# Substitutions in a minibinder against a Polynucleobacter phosphatase

The target is a protein-tyrosine-phosphatase from Polynucleobacter.

Target sequence: MYRILVICTANICRSPVGQVFLERFLQNQKVQVDSAGTLALNGNVADATMQELLTERGYSNITTHRSQALMPSLIQKYDLLLCMTDEHRNQVTKMSPIATGKVKLFGHWDQQAQVLDPIGGPRVEYESSVEQIEKLSKLWADKLIQLGVCA

Starting minibinder: MSEFLRSLMTPEERARARLEEYIQEVRDSDLTDAQAIDISNRAFTIALKQDPSFLPLMRRLVEALVAKHPEAEAHFRANLEFLEAHFASQ

Backbone model:
């Protein structure tokens, strides 16, 4: 079982969306995908706009999401950590320097693209974020399948 | 607030303005508890990226949320308490 952890700040907006898309694109692989936040309170639901956007696309599983805090003991359980931004990557590597080699950007395969936080902005920014995360999730899924690490 | 006016603001000024808008929305709108929880989570996420000077504003938001949505008080206070602990640890 190959284990992937998707990381943003509060684990209510970007990383739950990334988790859902990776689960979909890797659904025929021996993969587990989870998400966490560098500054998350345990138990918060996903952002309502993200729930609406994903439900409109046929992904109802985001409605059961509950946020979780990132901690060193959690990091060691995963084979790959995918961070939405460079700031998140720095926070994770500072928290667990030994994990540096398995910490990558979600945008790694698209010129290190940063997935910025849409919270507080208009709906169009949430829509753009969902589209970006979907694209980046597909790039990661294709690469992982090609490398045969999750077979 | 118009997109032009937002374009003239610093990130910190935009964050404060958004939190003030949330307070006004909670006071003026007939929100469901789920909508109020969503506002609380968004405000919490915005404030986490800022500094302790945001705490008075967050306390005002929690007071407004509790006044209108008392059944979800524990949720609003959990977000605020986490934020307070986070800023105290810096």

Every structure and effect described here is a prediction, and none rests on a binding measurement.

1. What happens with D to L at position 38, in the binder's third helix? The substitution is predicted to be strongly deleterious. In the starting design, D38 rests against the target's A48 and hydrogen-bonds to its backbone, though it also lies near the like charge of target D47. Leucine removes that repulsion, but its side chain cannot hydrogen-bond, which may be why the variant has no reliable binding pose. The starting design remains the current lead.

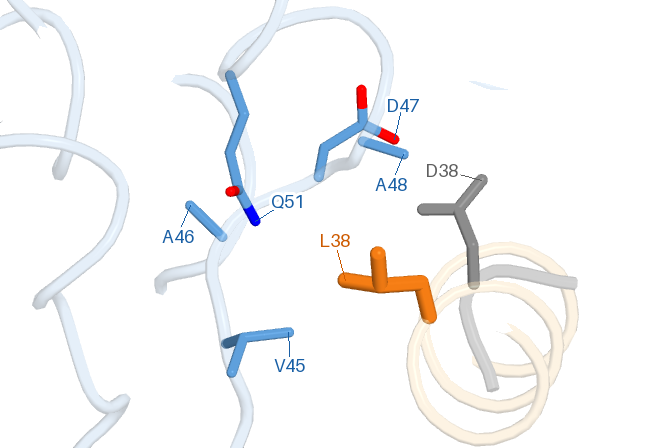
D to L at position 38, with the old side chain in gray, the new one in orange, and target residues V45, A46, D47, A48 and Q51 in blue. Here and below, any dashes link polar atoms that lie close in one sampled model; the text follows the consensus of the predictions, so the two can differ.

2. How does the binder respond to F to Y at position 82, in helix 5? Affinity is expected to fall sharply. F82 lies against L39, A40 and L41, a nonpolar stretch of target loop, and with tyrosine the binder can no longer be placed with confidence. The added hydroxyl may crowd this patch or lack a polar partner there.

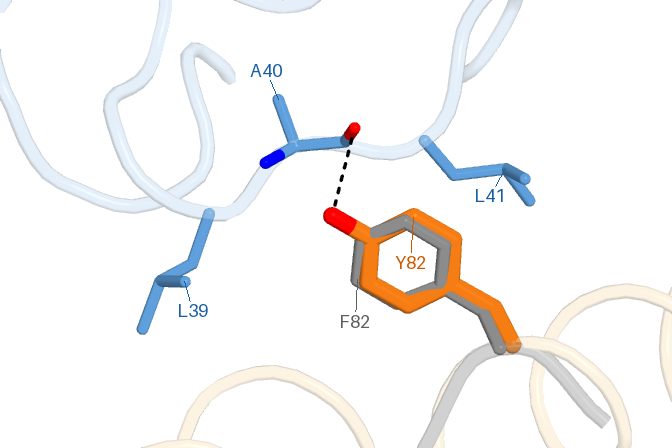
F to Y at position 82, beside target residues L39, A40 and L41.

3. What about a charge reversal in helix 1, E to R at position 3? This one is predicted to be neutral. Neither side chain makes lasting contact with the target, so the charge here probably matters little to the interface. The current lead keeps E3.

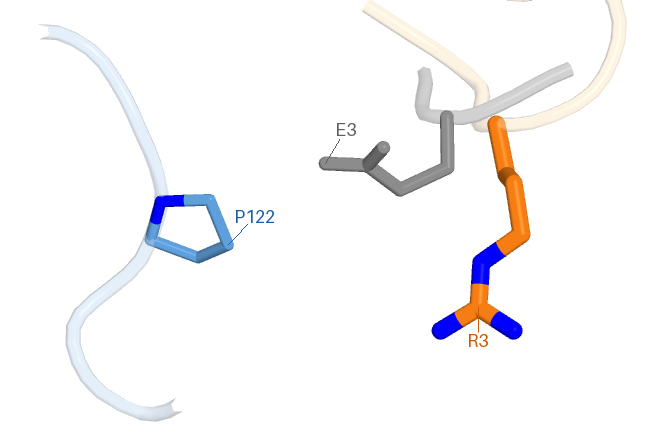
E to R at position 3, shown with target residue P122.

4. What does D to M at position 38 do? It is predicted to diminish binding greatly. Methionine is more flexible than leucine, yet it too leaves the complex without a dependable pose. Both results suggest that a nonpolar side chain cannot make up for aspartate's hydrogen bond to the backbone of target A48.

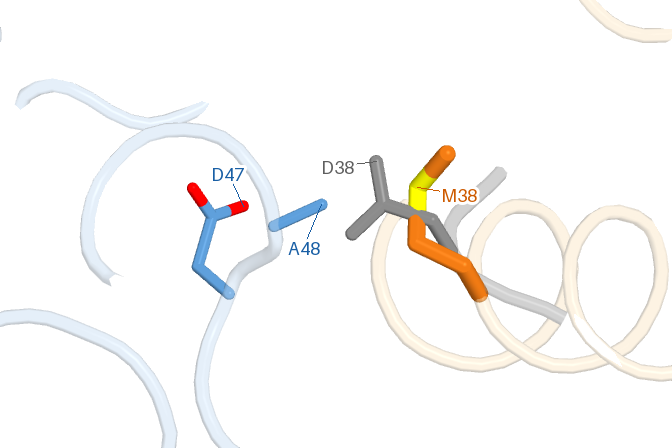
D to M at position 38, next to target residues D47 and A48.

5. How does R to K at position 18, in helix 2, compare with the current lead? Predicted binding is essentially unchanged. Arginine sits against the target's loop residue G120 and hydrogen-bonds to its backbone, and lysine does the same. Either long, positively charged donor seems able to fill the role, and R18 stays.

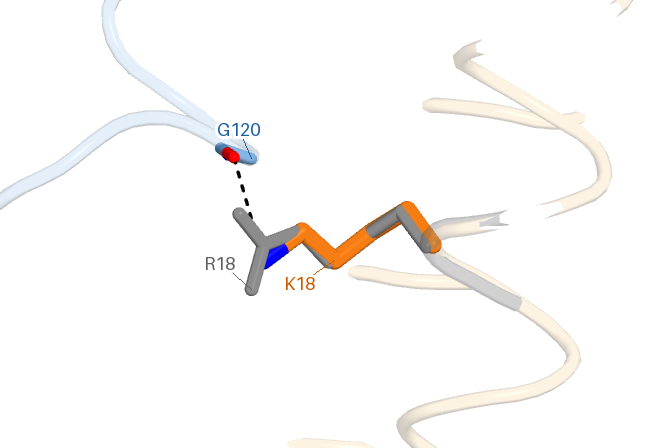
R to K at position 18, with target residue G120.

6. What follows from R to I at position 42, in helix 3? The substitution is expected to reduce affinity severely. R42 forms a salt bridge with target D47, hydrogen-bonds to target T49 and leans on target I119. Isoleucine is short and nonpolar, and the loss of those polar links plausibly explains why no convincing bound arrangement emerges.

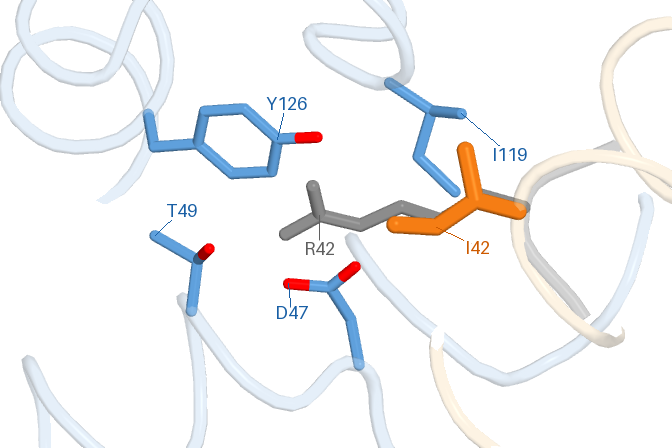
R to I at position 42, among target residues D47, T49, I119 and Y126.

7. And R to Q at position 18? This variant is predicted to be deleterious. Where arginine hydrogen-bonds to the backbone of target G120, glutamine only grazes that residue. Since lysine preserves the bond, the position seems to need reach, positive charge or both.

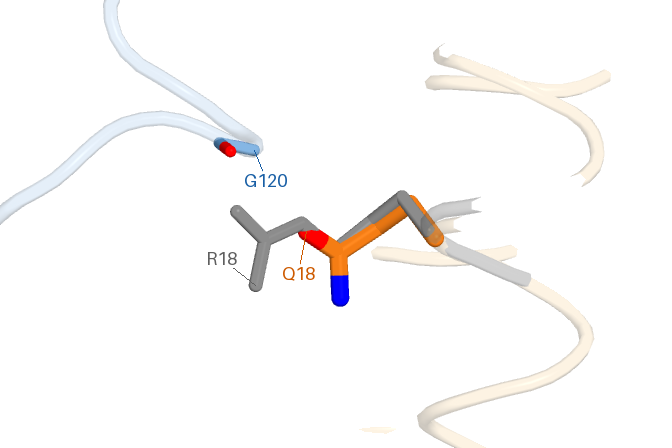
R to Q at position 18, near target residue G120.

8. What is the effect of I to P at position 46, in helix 3? A large loss of affinity is expected. I46 makes a hydrophobic contact with target I119, whereas the proline variant has no trustworthy placement on the target. Proline lacks the backbone NH that a helix relies on, so it probably distorts the helix carrying much of the interface.

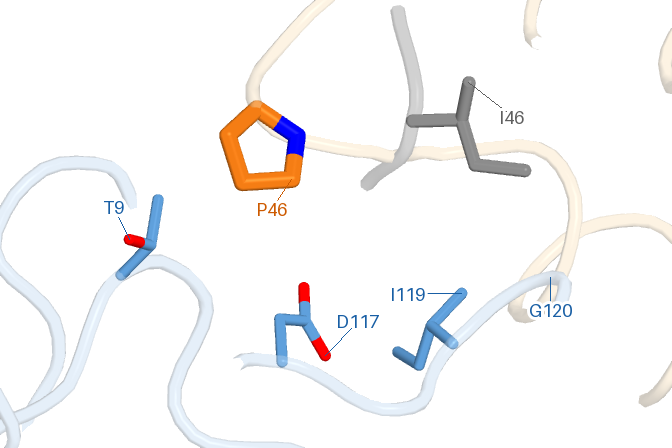
I to P at position 46, with the variant laid onto the earlier design's pose beside target residues T9, D117, I119 and G120.

9. How does L to I at position 48, also in helix 3, fare? It is predicted to be beneficial. Both side chains nestle against target L39, so the contacts alone do not explain the gain. Isoleucine branches closer to the backbone and may simply fit the space better. This variant becomes the current lead, and I48 is carried forward.

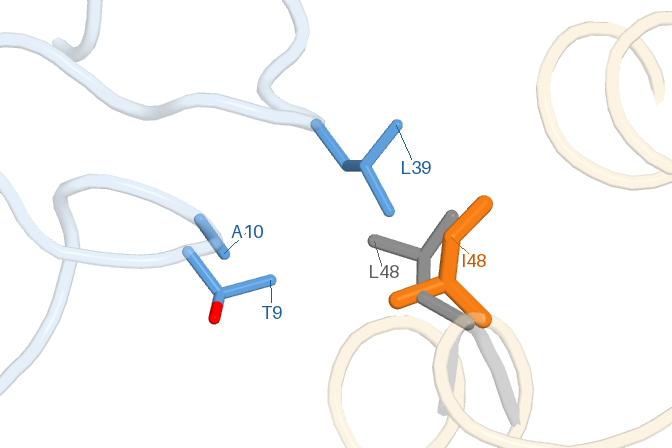
L to I at position 48, with target residues T9, A10 and L39.

10. What comes of M to L at position 1? The predicted effect is neutral. This residue sits in the loop at the binder's N terminus, where neither methionine nor leucine engages the target consistently. The current lead retains M1.

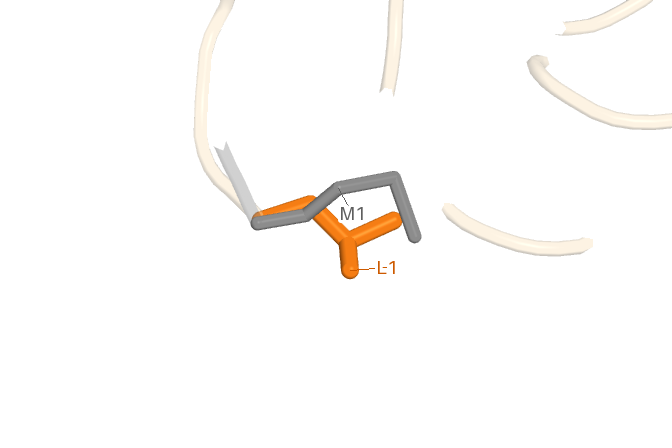
M to L at position 1, with no target residue close enough to be drawn.

11. Where does D to N at position 38 leave the design? The substitution is expected to enhance affinity. Asparagine keeps both the packing against target A48 and the hydrogen bond to its backbone, while shedding the negative charge near target D47. The binder's R42 also gains a hydrogen bond and close contact with target Y126. The likely lesson is that relieving the repulsion helps when the side chain stays compact and polar. The current lead now carries N38 and I48.

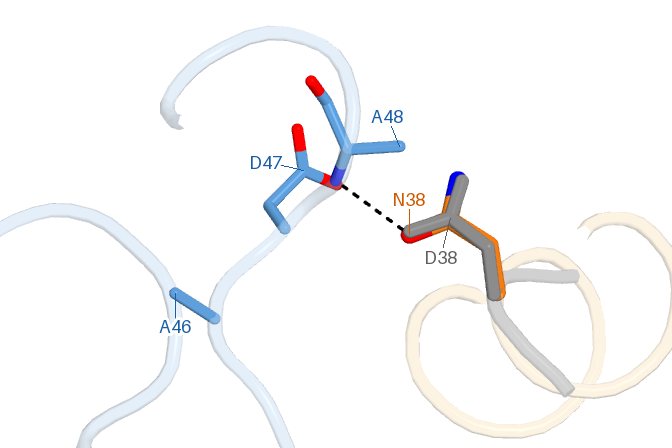
D to N at position 38, alongside target residues A46, D47 and A48.

12. What does R to H at position 42 bring? It is predicted to be highly deleterious. Histidine still touches target I119 and lies against target D47, but a hydrogen bond replaces the salt bridge to that aspartate, and the links to target T49 and Y126 disappear. Taken with the isoleucine variant, this suggests that the site depends on arginine's length, charge and capacity to donate hydrogen bonds. R42 stays.

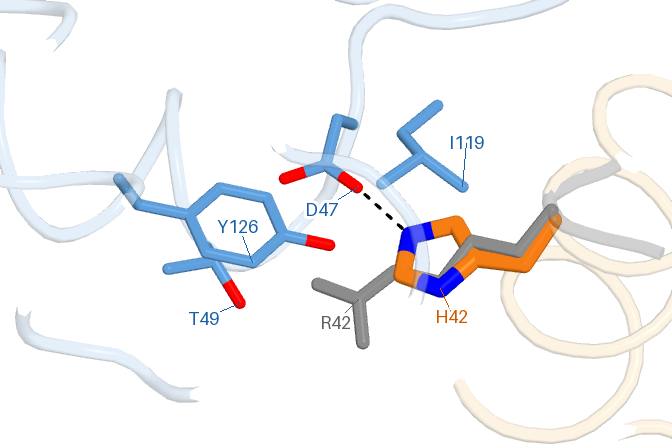
R to H at position 42, shown with target residues D47, T49, I119 and Y126.

13. How does F to L at position 82 play out? This substitution is predicted to diminish binding. Leucine still meets target L39, A40 and L41, but the packing shifts elsewhere. Binder A78 and N79 settle against target L41, and binder K49 against target D117, while binder N41, F44 and T45 lose their packing with target N44, L41 and A10, respectively. With tyrosine also disfavored, phenylalanine's size and nonpolar ring may be what seats the binder well, and the current lead keeps it.

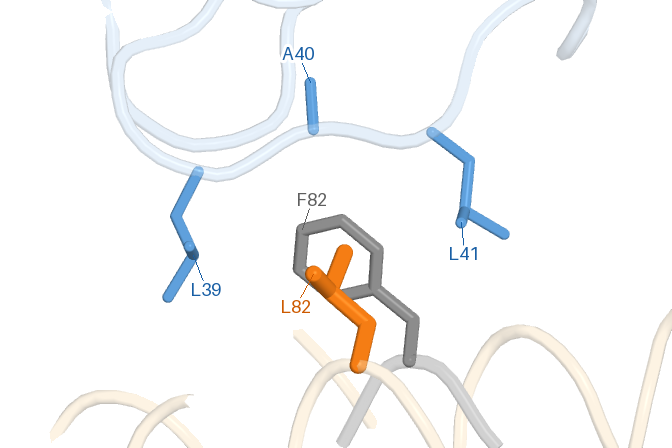
F to L at position 82, next to target residues L39, A40 and L41.

14. What about an aromatic ring in helix 3, N to F at position 38? It is expected to reduce affinity drastically. N38 fits against target A48 and hydrogen-bonds to its backbone, but with phenylalanine the binding mode becomes uncertain. The ring cannot supply that bond and may also be too bulky for the site.

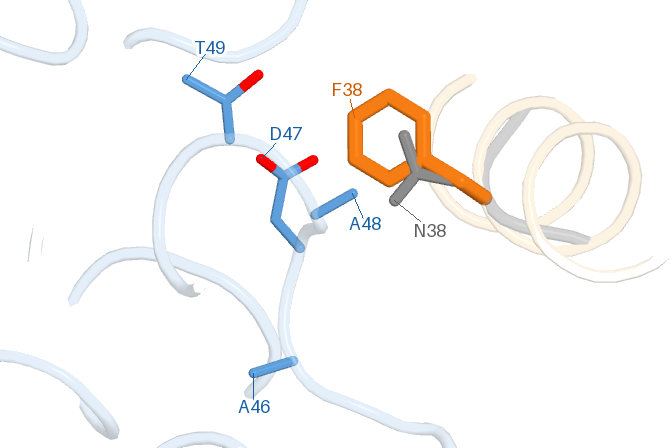
N to F at position 38, with the variant laid onto the earlier design's pose near target residues A46, D47, A48 and T49.

15. What happens with N to M at position 38? Predicted binding drops steeply. Methionine still touches target A48, but the backbone hydrogen bond is gone, as is the bond between binder N79 and target N44. As the earlier nonpolar substitutions here suggest, packing alone appears insufficient. N38 stays.

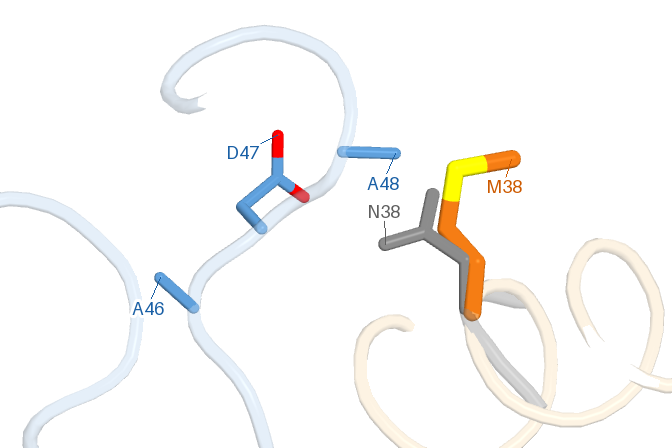
N to M at position 38, beside target residues A46, D47 and A48.

The best design overall is the variant from step 11, which combines L to I at position 48 with D to N at position 38. It is predicted to bind far better than the starting design, and its interface is modelled with confidence.

Final minibinder: MSEFLRSLMTPEERARARLEEYIQEVRDSDLTDAQAINISNRAFTIAIKQDPSFLPLMRRLVEALVAKHPEAEAHFRANLEFLEAHFASQ

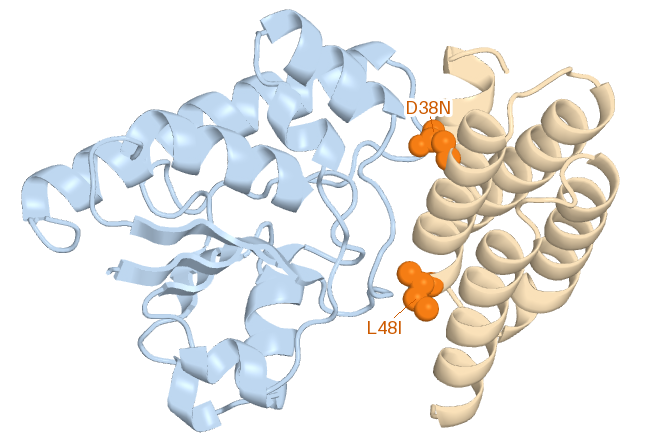
The whole final complex, with the target in pale blue, the binder in pale orange and the substituted side chains, N38 and I48, as orange spheres.

The predictions favor a binder whose third helix presents specific polar side chains around the target's D47 and A48. At position 38 they prefer a compact, uncharged residue that hydrogen-bonds to the backbone of target A48, with asparagine the best of those tried. At position 42 they prefer arginine, which pairs with target D47 and also reaches target T49, I119 and Y126. From helix 2, either arginine or lysine at position 18 can bond to the backbone of target G120.

Nonpolar contacts make up much of the rest. Against the target loop from L39 to L41, the predictions favor isoleucine over leucine at binder position 48, and phenylalanine over leucine or tyrosine at position 82. Binder I46 covers target I119, though only proline is compared with it. Binder N41, F44, T45, N79 and H86 also contact the target, and K49 forms a salt bridge with target D117, but no variant tests their preferences.

The choices to avoid, on these predictions, are a nonpolar side chain at binder position 38 and, less severely, a negative one; shorter, uncharged residues at positions 18 and 42; proline at position 46; and adding a hydroxyl to the ring or removing the ring at position 82. The substitutions at positions 1 and 3, which lack stable contact with the target, are expected to make little difference.